Biochemist: The target is PTS sugar transporter subunit IIA from Clostridiaceae.

Target sequence: MFKEVEIFLPVKGKIIPLTEVEDYLFSRKVLGEGIAIEPEDNYVYSPVDGTVELVYEKKHVILISTKEGLKILIHLGLDSNSFAGKGIACYINPGDTVKKGDKILWFDKEYLTSKISLTTPVLIVNTELIKTLDINYNASNLQDTIMKAVVY

Starting minibinder: MEEDSEDIEEKIEEVAEMLAKLREAIKKNKNKKISSKAWKRYEKVNFRLVKIIIRIKDSDSEDKEDYLKELERIFNYLQRLQKEFLEQQEKQ

This is the structural model for those sequences.
């Protein structure tokens, strides 16, 4: 029996297709399959139950592993090297267990928008584990499922 | 600095293209013993590539030479993996 993983909307905002992101590493799916979000709020929430695998130096990139082995990447913004790591607060550390809907980041949207694109890719990076993937581009609320992955 | 950044992007594209070709070749292989072994090696390399790409994009580290060396090692490993995989198919 294959297992299904539901991935929730982690940031309130407008969903756009990954292929429309203005960074080829995302739009050509070099880093994986998913969507991107144009944020309308100042908080990021965990899209899955899992374990925090990585939190990158500027706190804007989070990798969460599910019990099924999927690795979910949340990449807040596109031009991270241009903002010097200010305007983000992180509530999690590597090794932490998280539940769907747990608050994981705060970001100062007004401050950061003047410095970088806040387009936020949300990806499954290890797509070889996915048998099928259904994407819901009409999700709009934080508890809405954006992706359903059937895992081998 | 700007020139080094363009070299890294080109190397990433080369590695990603090689990895994509390997993925497709493994998907087409009908021998489960060969493909299962190849998938395990693919998964490790794919995740290694993903992690280094994120570090390149998001790190304050400016040692571009170390990143290029690591990408070249991944590329060379992928070339050998692809060659070994094709040789195993020819013996079947």
């Amino acid at each position: 029996m294959f297992k299904e993983v539901e991935i929730f909307l982690p940031v309130k905002g407008k969903i756009i297709p990954l292929t429309e992101v203005e960074d080829y590493l995302f739009s050509r799916k070099v880093l994986g399959e998913g969507i991107a979000i144009e944020p309308e709020d100042n908080y990021v929430y965990s899209p899955v139950d899992g374990t925090v695998e990585l939190v990158y130096e500027k706190k804007h990139v989070i990798l969460i592993s599910t019990k099924e082995g999927l690795k979910i990447l949340i990449h807040l913004g596109l031009d991270s090297n241009s903002f010097a790591g200010k305007g983000i607060a992180c509530y999690i550390n590597p090794g932490d267990t998280v539940k769907k809907g747990d608050k994981i980041l705060w970001f100062d949207k007004e401050y950061l928008t003047s410095k970088i694109s806040l387009t936020t890719p949300v990806l499954i990076v290890n797509t070889e584990l996915i048998k099928t993937l259904d994407i819901n581009y009409n999700a709009s609320n934080l508890q809405d499922t954006i992706m359903k992955a059937v895992v081998y | 600095m700007e020139e080094d950044s363009e070299d890294i992007e080109e190397k990433i594209e080369e590695v990603a293209e090689m990895l994509a070709k390997l993925r497709e070749a493994i998907k087409k292989n009908k021998n489960k013993k060969i493909s299962s072994k190849a998938w395990k090696r693919y998964e490790k390399v794919n995740f290694r590539l993903v992690k280094i790409i994120i570090r390149i994009k998001d790190s304050d580290s400016e040692d571009k030479e170390d990143y290029l060396k690591e990408l070249e090692r991944i590329f060379n490993y992928l070339q050998r993996l692809q060659k070994e995989f094709l040789e195993q198919q020819e013996k079947q």

Structural biologist: All the structures and outcomes here are computed predictions, and none is a laboratory measurement.

Biochemist: The first variant is A16M, in the binder's first helix, where Ala16 rests against the target's Val30. What happens?

Structural biologist: It comes out level with the starting design, which remains the current lead. Met16 still meets Val30, while the binder's Glu13 loses touch with target Tyr24. The longer side chain finds no new partner.

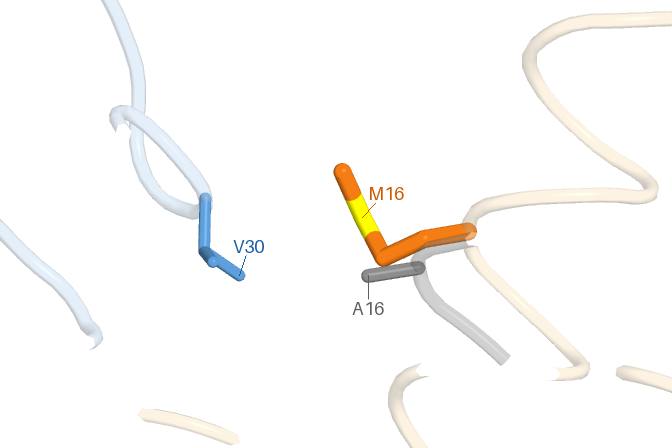
The A16M mutation beside target Val30, with the old side chain gray, the new one orange and target residues blue. Each close-up shows one of several predicted models, with close polar atoms joined by dashes; the text goes by what most predictions agree on, which may be fewer bonds.

Biochemist: What about K27R? Lys27, in the same helix, has no lasting contact with the target.

Structural biologist: That comes out ahead in the prediction and becomes the current lead. Arg27 hydrogen bonds to the target's Glu128 backbone and to Tyr152, and also lies against that tyrosine. Its broad, flat guanidinium group probably bridges these partners better than lysine's amine. Elsewhere, binder Ile12 picks up target Leu25, and binder Phe47 picks up target Glu53.

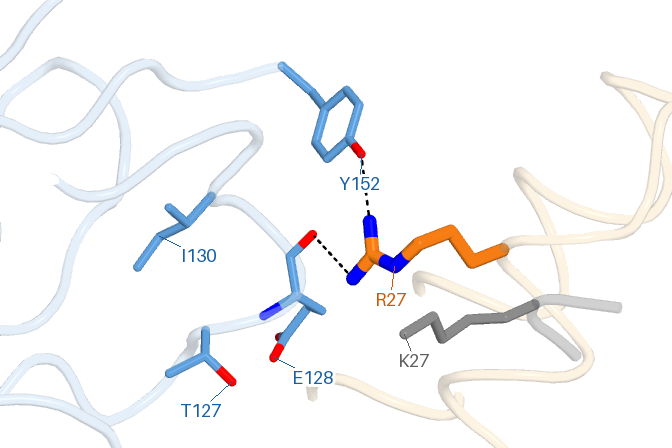
The K27R mutation with target Thr127, Glu128, Ile130 and Tyr152.

Biochemist: And L49F, in the second helix? Leu49 has no steady partner on the target either.

Structural biologist: The prediction puts it ahead, so Phe49 joins Arg27 in the current lead. The ring reaches target Val30, plausibly covering a nonpolar spot that leucine leaves open. Binder Glu9 also gains a salt bridge to target Arg28, and binder Asp58 a hydrogen bond to target His75.

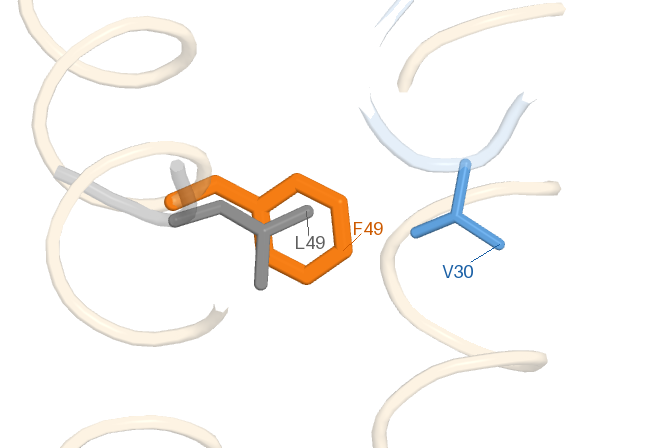
The L49F mutation with target Val30.

Biochemist: E9R reverses a charge in the first helix. Glu9 leans on target Tyr24 and forms that salt bridge with Arg28.

Structural biologist: The two designs finish about even, and the current lead stays. Arg9 keeps the Tyr24 contact but puts a positive charge near Arg28. That suggests the salt bridge contributes little, as is common for charge pairs exposed to water.

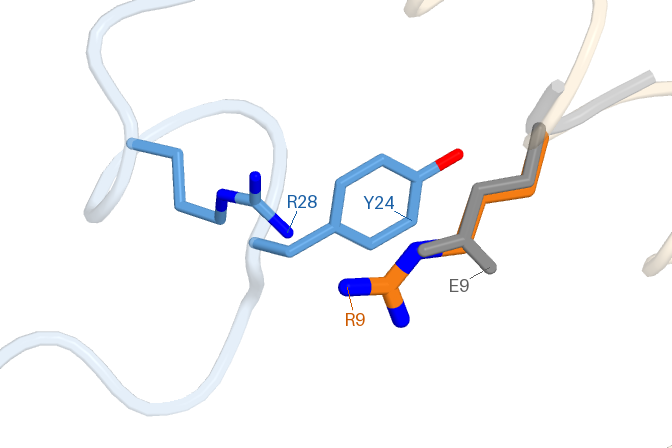
The E9R mutation with target Tyr24 and Arg28.

Biochemist: How does Y42F fare? Tyr42, in the second helix, lies against target Glu128.

Structural biologist: It makes no real difference and is not kept. Phe42 sits against Glu128 too, so the hydroxyl looks dispensable. Binder Arg23 gains a salt bridge to that glutamate and binder Arg27 settles against it, without a net benefit.

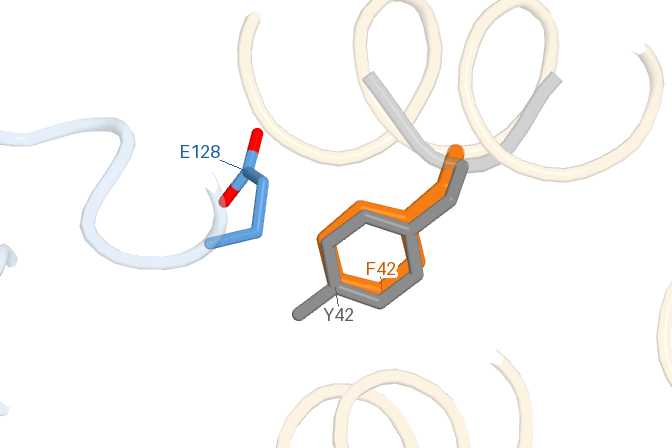
The Y42F mutation with target Glu128.

Biochemist: I53A shortens a second-helix side chain that touches target Leu25 and Leu31.

Structural biologist: It holds level in the prediction, and the current lead keeps Ile53. Alanine only grazes those leucines, and binder Glu9 and Ile12 lose their links to target Arg28 and Leu25. The contacts don't explain why these losses are tolerated.

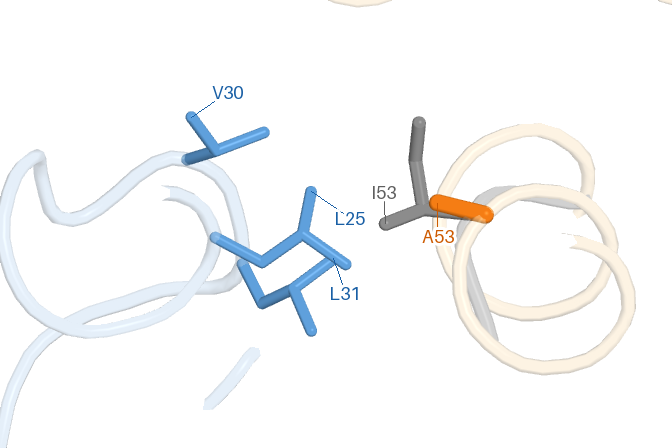
The I53A mutation with target Leu25, Val30 and Leu31.

Biochemist: What does F47W do? Phe47 sits on the target's strands, against Glu53, Leu63 and Lys71.

Structural biologist: This variant comes out behind, so it is dropped. Trp47 keeps Leu63 and Lys71 but trades Glu53 for Leu54. The larger, rigid indole may fit awkwardly on this surface.

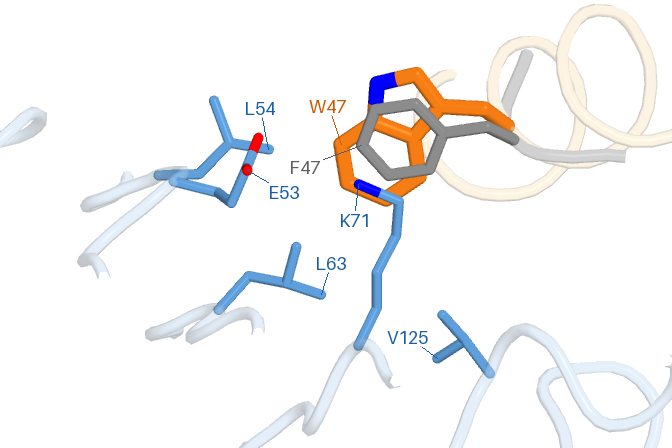
The F47W mutation with target Glu53, Leu54, Leu63, Lys71 and Val125.

Biochemist: Next is R23L+K51Y+D58E. Binder Arg23 touches target Glu128, and Lys51 touches target Leu54. Asp58 rests on target His60, hydrogen bonds to it and to His75, and makes a backbone hydrogen bond with Asn81.

Structural biologist: Together they fall far behind, and none is carried forward from this variant. Leu23 and Tyr51 keep the same partners. Glu58 retains the hydrogen bonds and also presses against target Tyr56 and Asn81. Binder Arg27 leaves target Tyr152 and gains a hydrogen bond to the Ile130 backbone. Removing a positive charge near Glu128 could hurt, as could crowding the histidines, but this variant can't separate the causes.

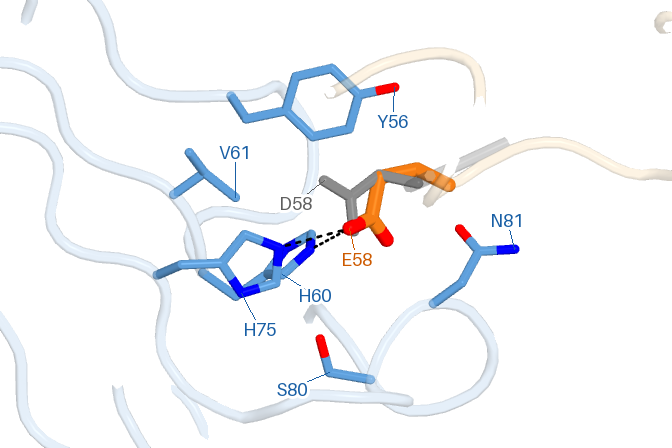
The D58E mutation with target Tyr56, His60, Val61, His75, Ser80 and Asn81.

Biochemist: What about I54M? In the current lead, Ile54 of the second helix nestles against target Tyr56 and Leu73.

Structural biologist: The prediction places it behind, and Ile54 stays. Methionine keeps Tyr56 and reaches Leu31, Val61 and His75, but gives up Leu73. Binder Glu9 also loses its salt bridge. A long, flexible chain may fill this site less snugly than a compact, branched one.

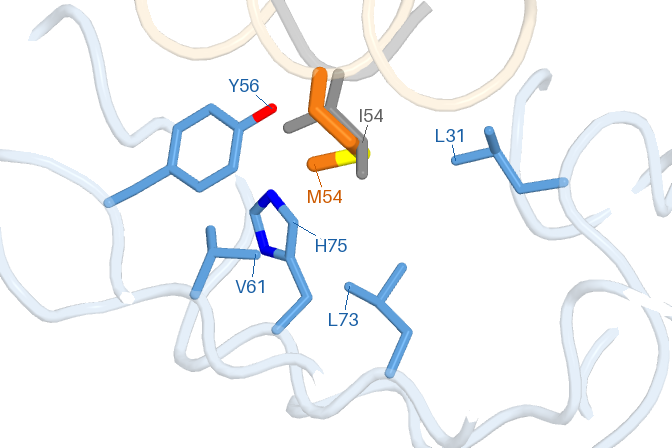
The I54M mutation with target Leu31, Tyr56, Val61, Leu73 and His75.

Biochemist: And I54L, replacing that same isoleucine beside Tyr56 and Leu73?

Structural biologist: That one draws even, leaving the current lead unchanged. Leucine keeps both partners, which fits a preference for a branched nonpolar side chain, wherever the branch falls.

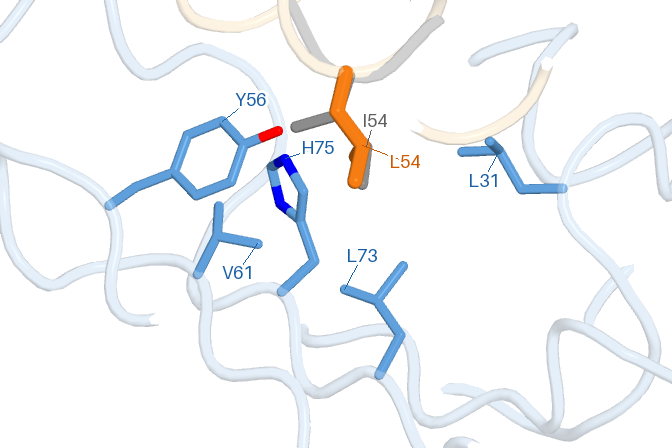
The I54L mutation with target Leu31, Tyr56, Val61, Leu73 and His75.

Biochemist: R27A replaces the arginine that engages the target's Tyr152 and Glu128 backbone.

Structural biologist: It comes out behind, so Arg27 is retained. Alanine makes no stable contact. Binder Arg23 finds hydrogen bonds to target Thr127, but binder Asn46 loses one to the target's Val125 backbone, and the Glu9 salt bridge and Ile12 contact with Leu25 go too. With both lysine and alanine trailing, arginine's reach and hydrogen bonding seem to matter.

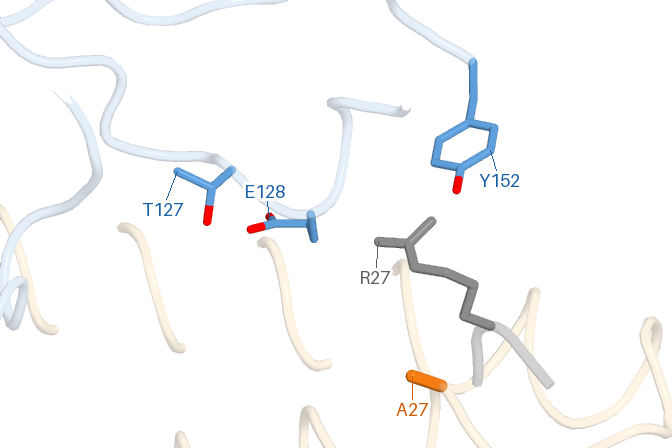
The R27A mutation with target Thr127, Glu128 and Tyr152.

Biochemist: Y42K puts a positive charge where Tyr42 lies against target Glu128. How does that go?

Structural biologist: It lands far behind and is discarded. Lys42 does form a salt bridge with Glu128, but binder Arg27 no longer lies against target Tyr152, and binder Asp58 loses its hydrogen bond to target His75. Since phenylalanine is tolerated, the ring's packing is probably worth more than a charge pair.

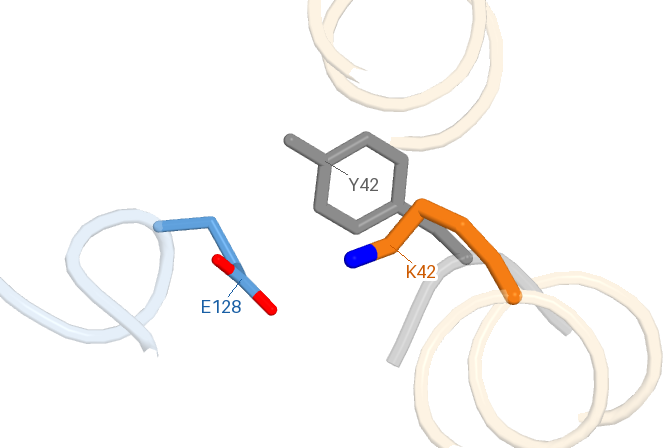
The Y42K mutation with target Glu128.

Biochemist: Next door is E43L. Binder Glu43 touches target Glu128, bringing like charges together.

Structural biologist: The variant ends up far behind in the prediction, so Glu43 stays. Leucine still touches Glu128 and removes the apparent repulsion, yet binder Arg23 loses that glutamate, and binder Glu9 loses target Tyr24 and Arg28. Such scattered changes may reflect a shift in how the binder sits, though they don't clearly explain so large a drop.

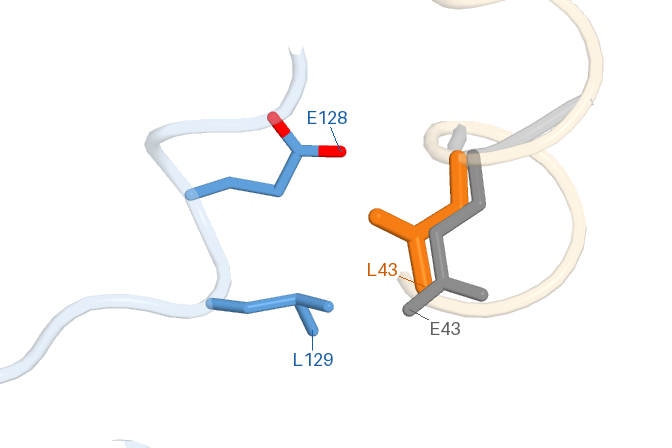
The E43L mutation with target Glu128 and Leu129.

Biochemist: What about E3T+E9R+F47M? Glu3, near the binder's N-terminus, has no regular target contact. Glu9 meets target Tyr24 and Arg28, and Phe47 meets target Glu53, Leu63 and Lys71.

Structural biologist: This combination comes out ahead, and all three mutations enter the current lead. Thr3 stays clear of the target, and Arg9 again touches Tyr24 near Arg28. Met47 keeps Lys71 and exchanges its other partners for Val125. E9R alone is neutral and tryptophan at 47 trails, so a slimmer, more adaptable side chain at 47 is a plausible explanation, but no variant isolates it.

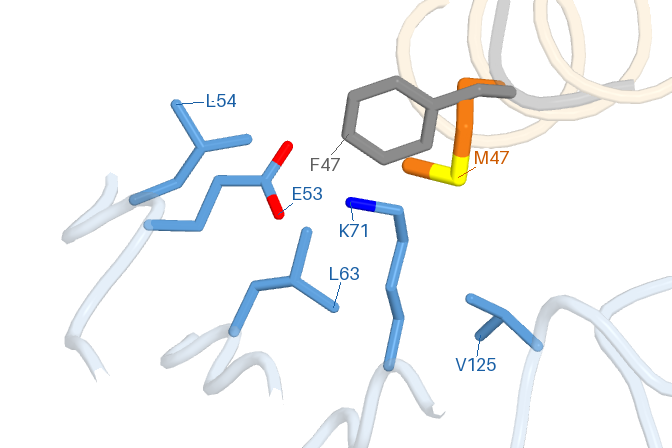
The F47M mutation with target Glu53, Leu54, Leu63, Lys71 and Val125.

Biochemist: And K51Y by itself? Lys51, in the second helix, rests on target Leu54.

Structural biologist: It moves ahead in the prediction and becomes the current lead. Tyr51 lies against Leu54 and Leu63 and hydrogen bonds to target Glu53, so both ring and hydroxyl appear to suit these strands. Binder Ile12 gains target Val30, and binder Asp58 settles against target Tyr56 and His75, while binder Ile54 loses target Leu73. This points to R23L or D58E in the earlier setback, although Tyr51 now has methionine instead of phenylalanine nearby at 47.

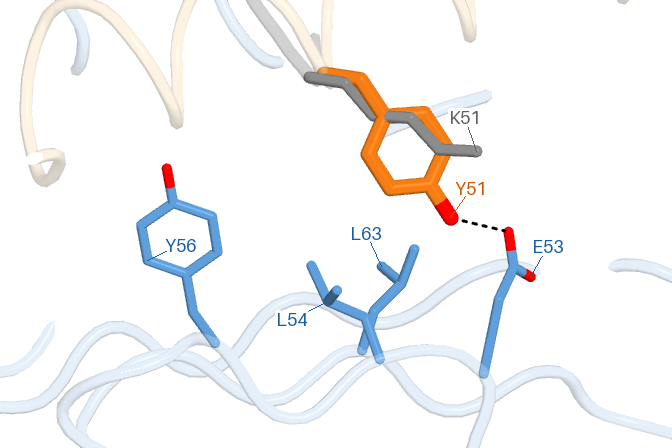
The K51Y mutation with target Glu53, Leu54, Tyr56 and Leu63.

Biochemist: Which design is best overall?

Structural biologist: That one, carrying E3T+E9R+K27R+F47M+L49F+K51Y. It comes out far ahead of the start, with a confidently predicted interface.

Final sequence: METDSEDIREKIEEVAEMLAKLREAIRKNKNKKISSKAWKRYEKVNMRFVYIIIRIKDSDSEDKEDYLKELERIFNYLQRLQKEFLEQQEKQ

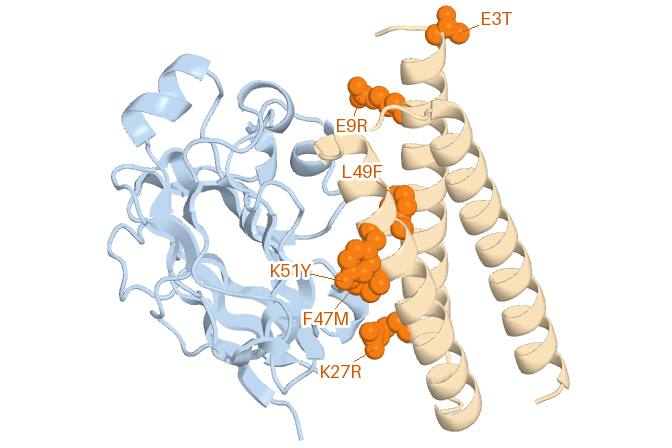
The final complex, with the target pale blue, the binder pale orange and side chains that differ from the start as orange spheres.

Biochemist: So what does this target want from a binder?

Structural biologist: The predictions favor a nonpolar second-helix face with polar anchors toward its ends. Binder Phe49, Val50 and Ile53, helped by Ile12, cover target Leu25, Val30 and Leu31, though 53 tolerates alanine. Position 54 suits isoleucine or leucine beside target Tyr56. On the target's strands, tyrosine is favored at binder position 51, and methionine is a reasonable, less certain choice at 47.

Around target Glu128, the predictions favor arginine at 27, reaching the backbone and Tyr152, and an aromatic ring at 42, with Trp39 alongside. At the other end, binder Lys57 pairs with target Asp23, and binder Asp58 hydrogen bonds to target His60, His75 and Ser80, though neither is varied alone.

They disfavor tryptophan at 47, methionine at 54, alanine at 27, lysine at 42, leucine at 43 and the R23L+K51Y+D58E combination. Charge matching alone is a poor guide here, since both adding a salt bridge to Glu128 with Lys42 and removing a like charge with Leu43 put the design far behind in the prediction.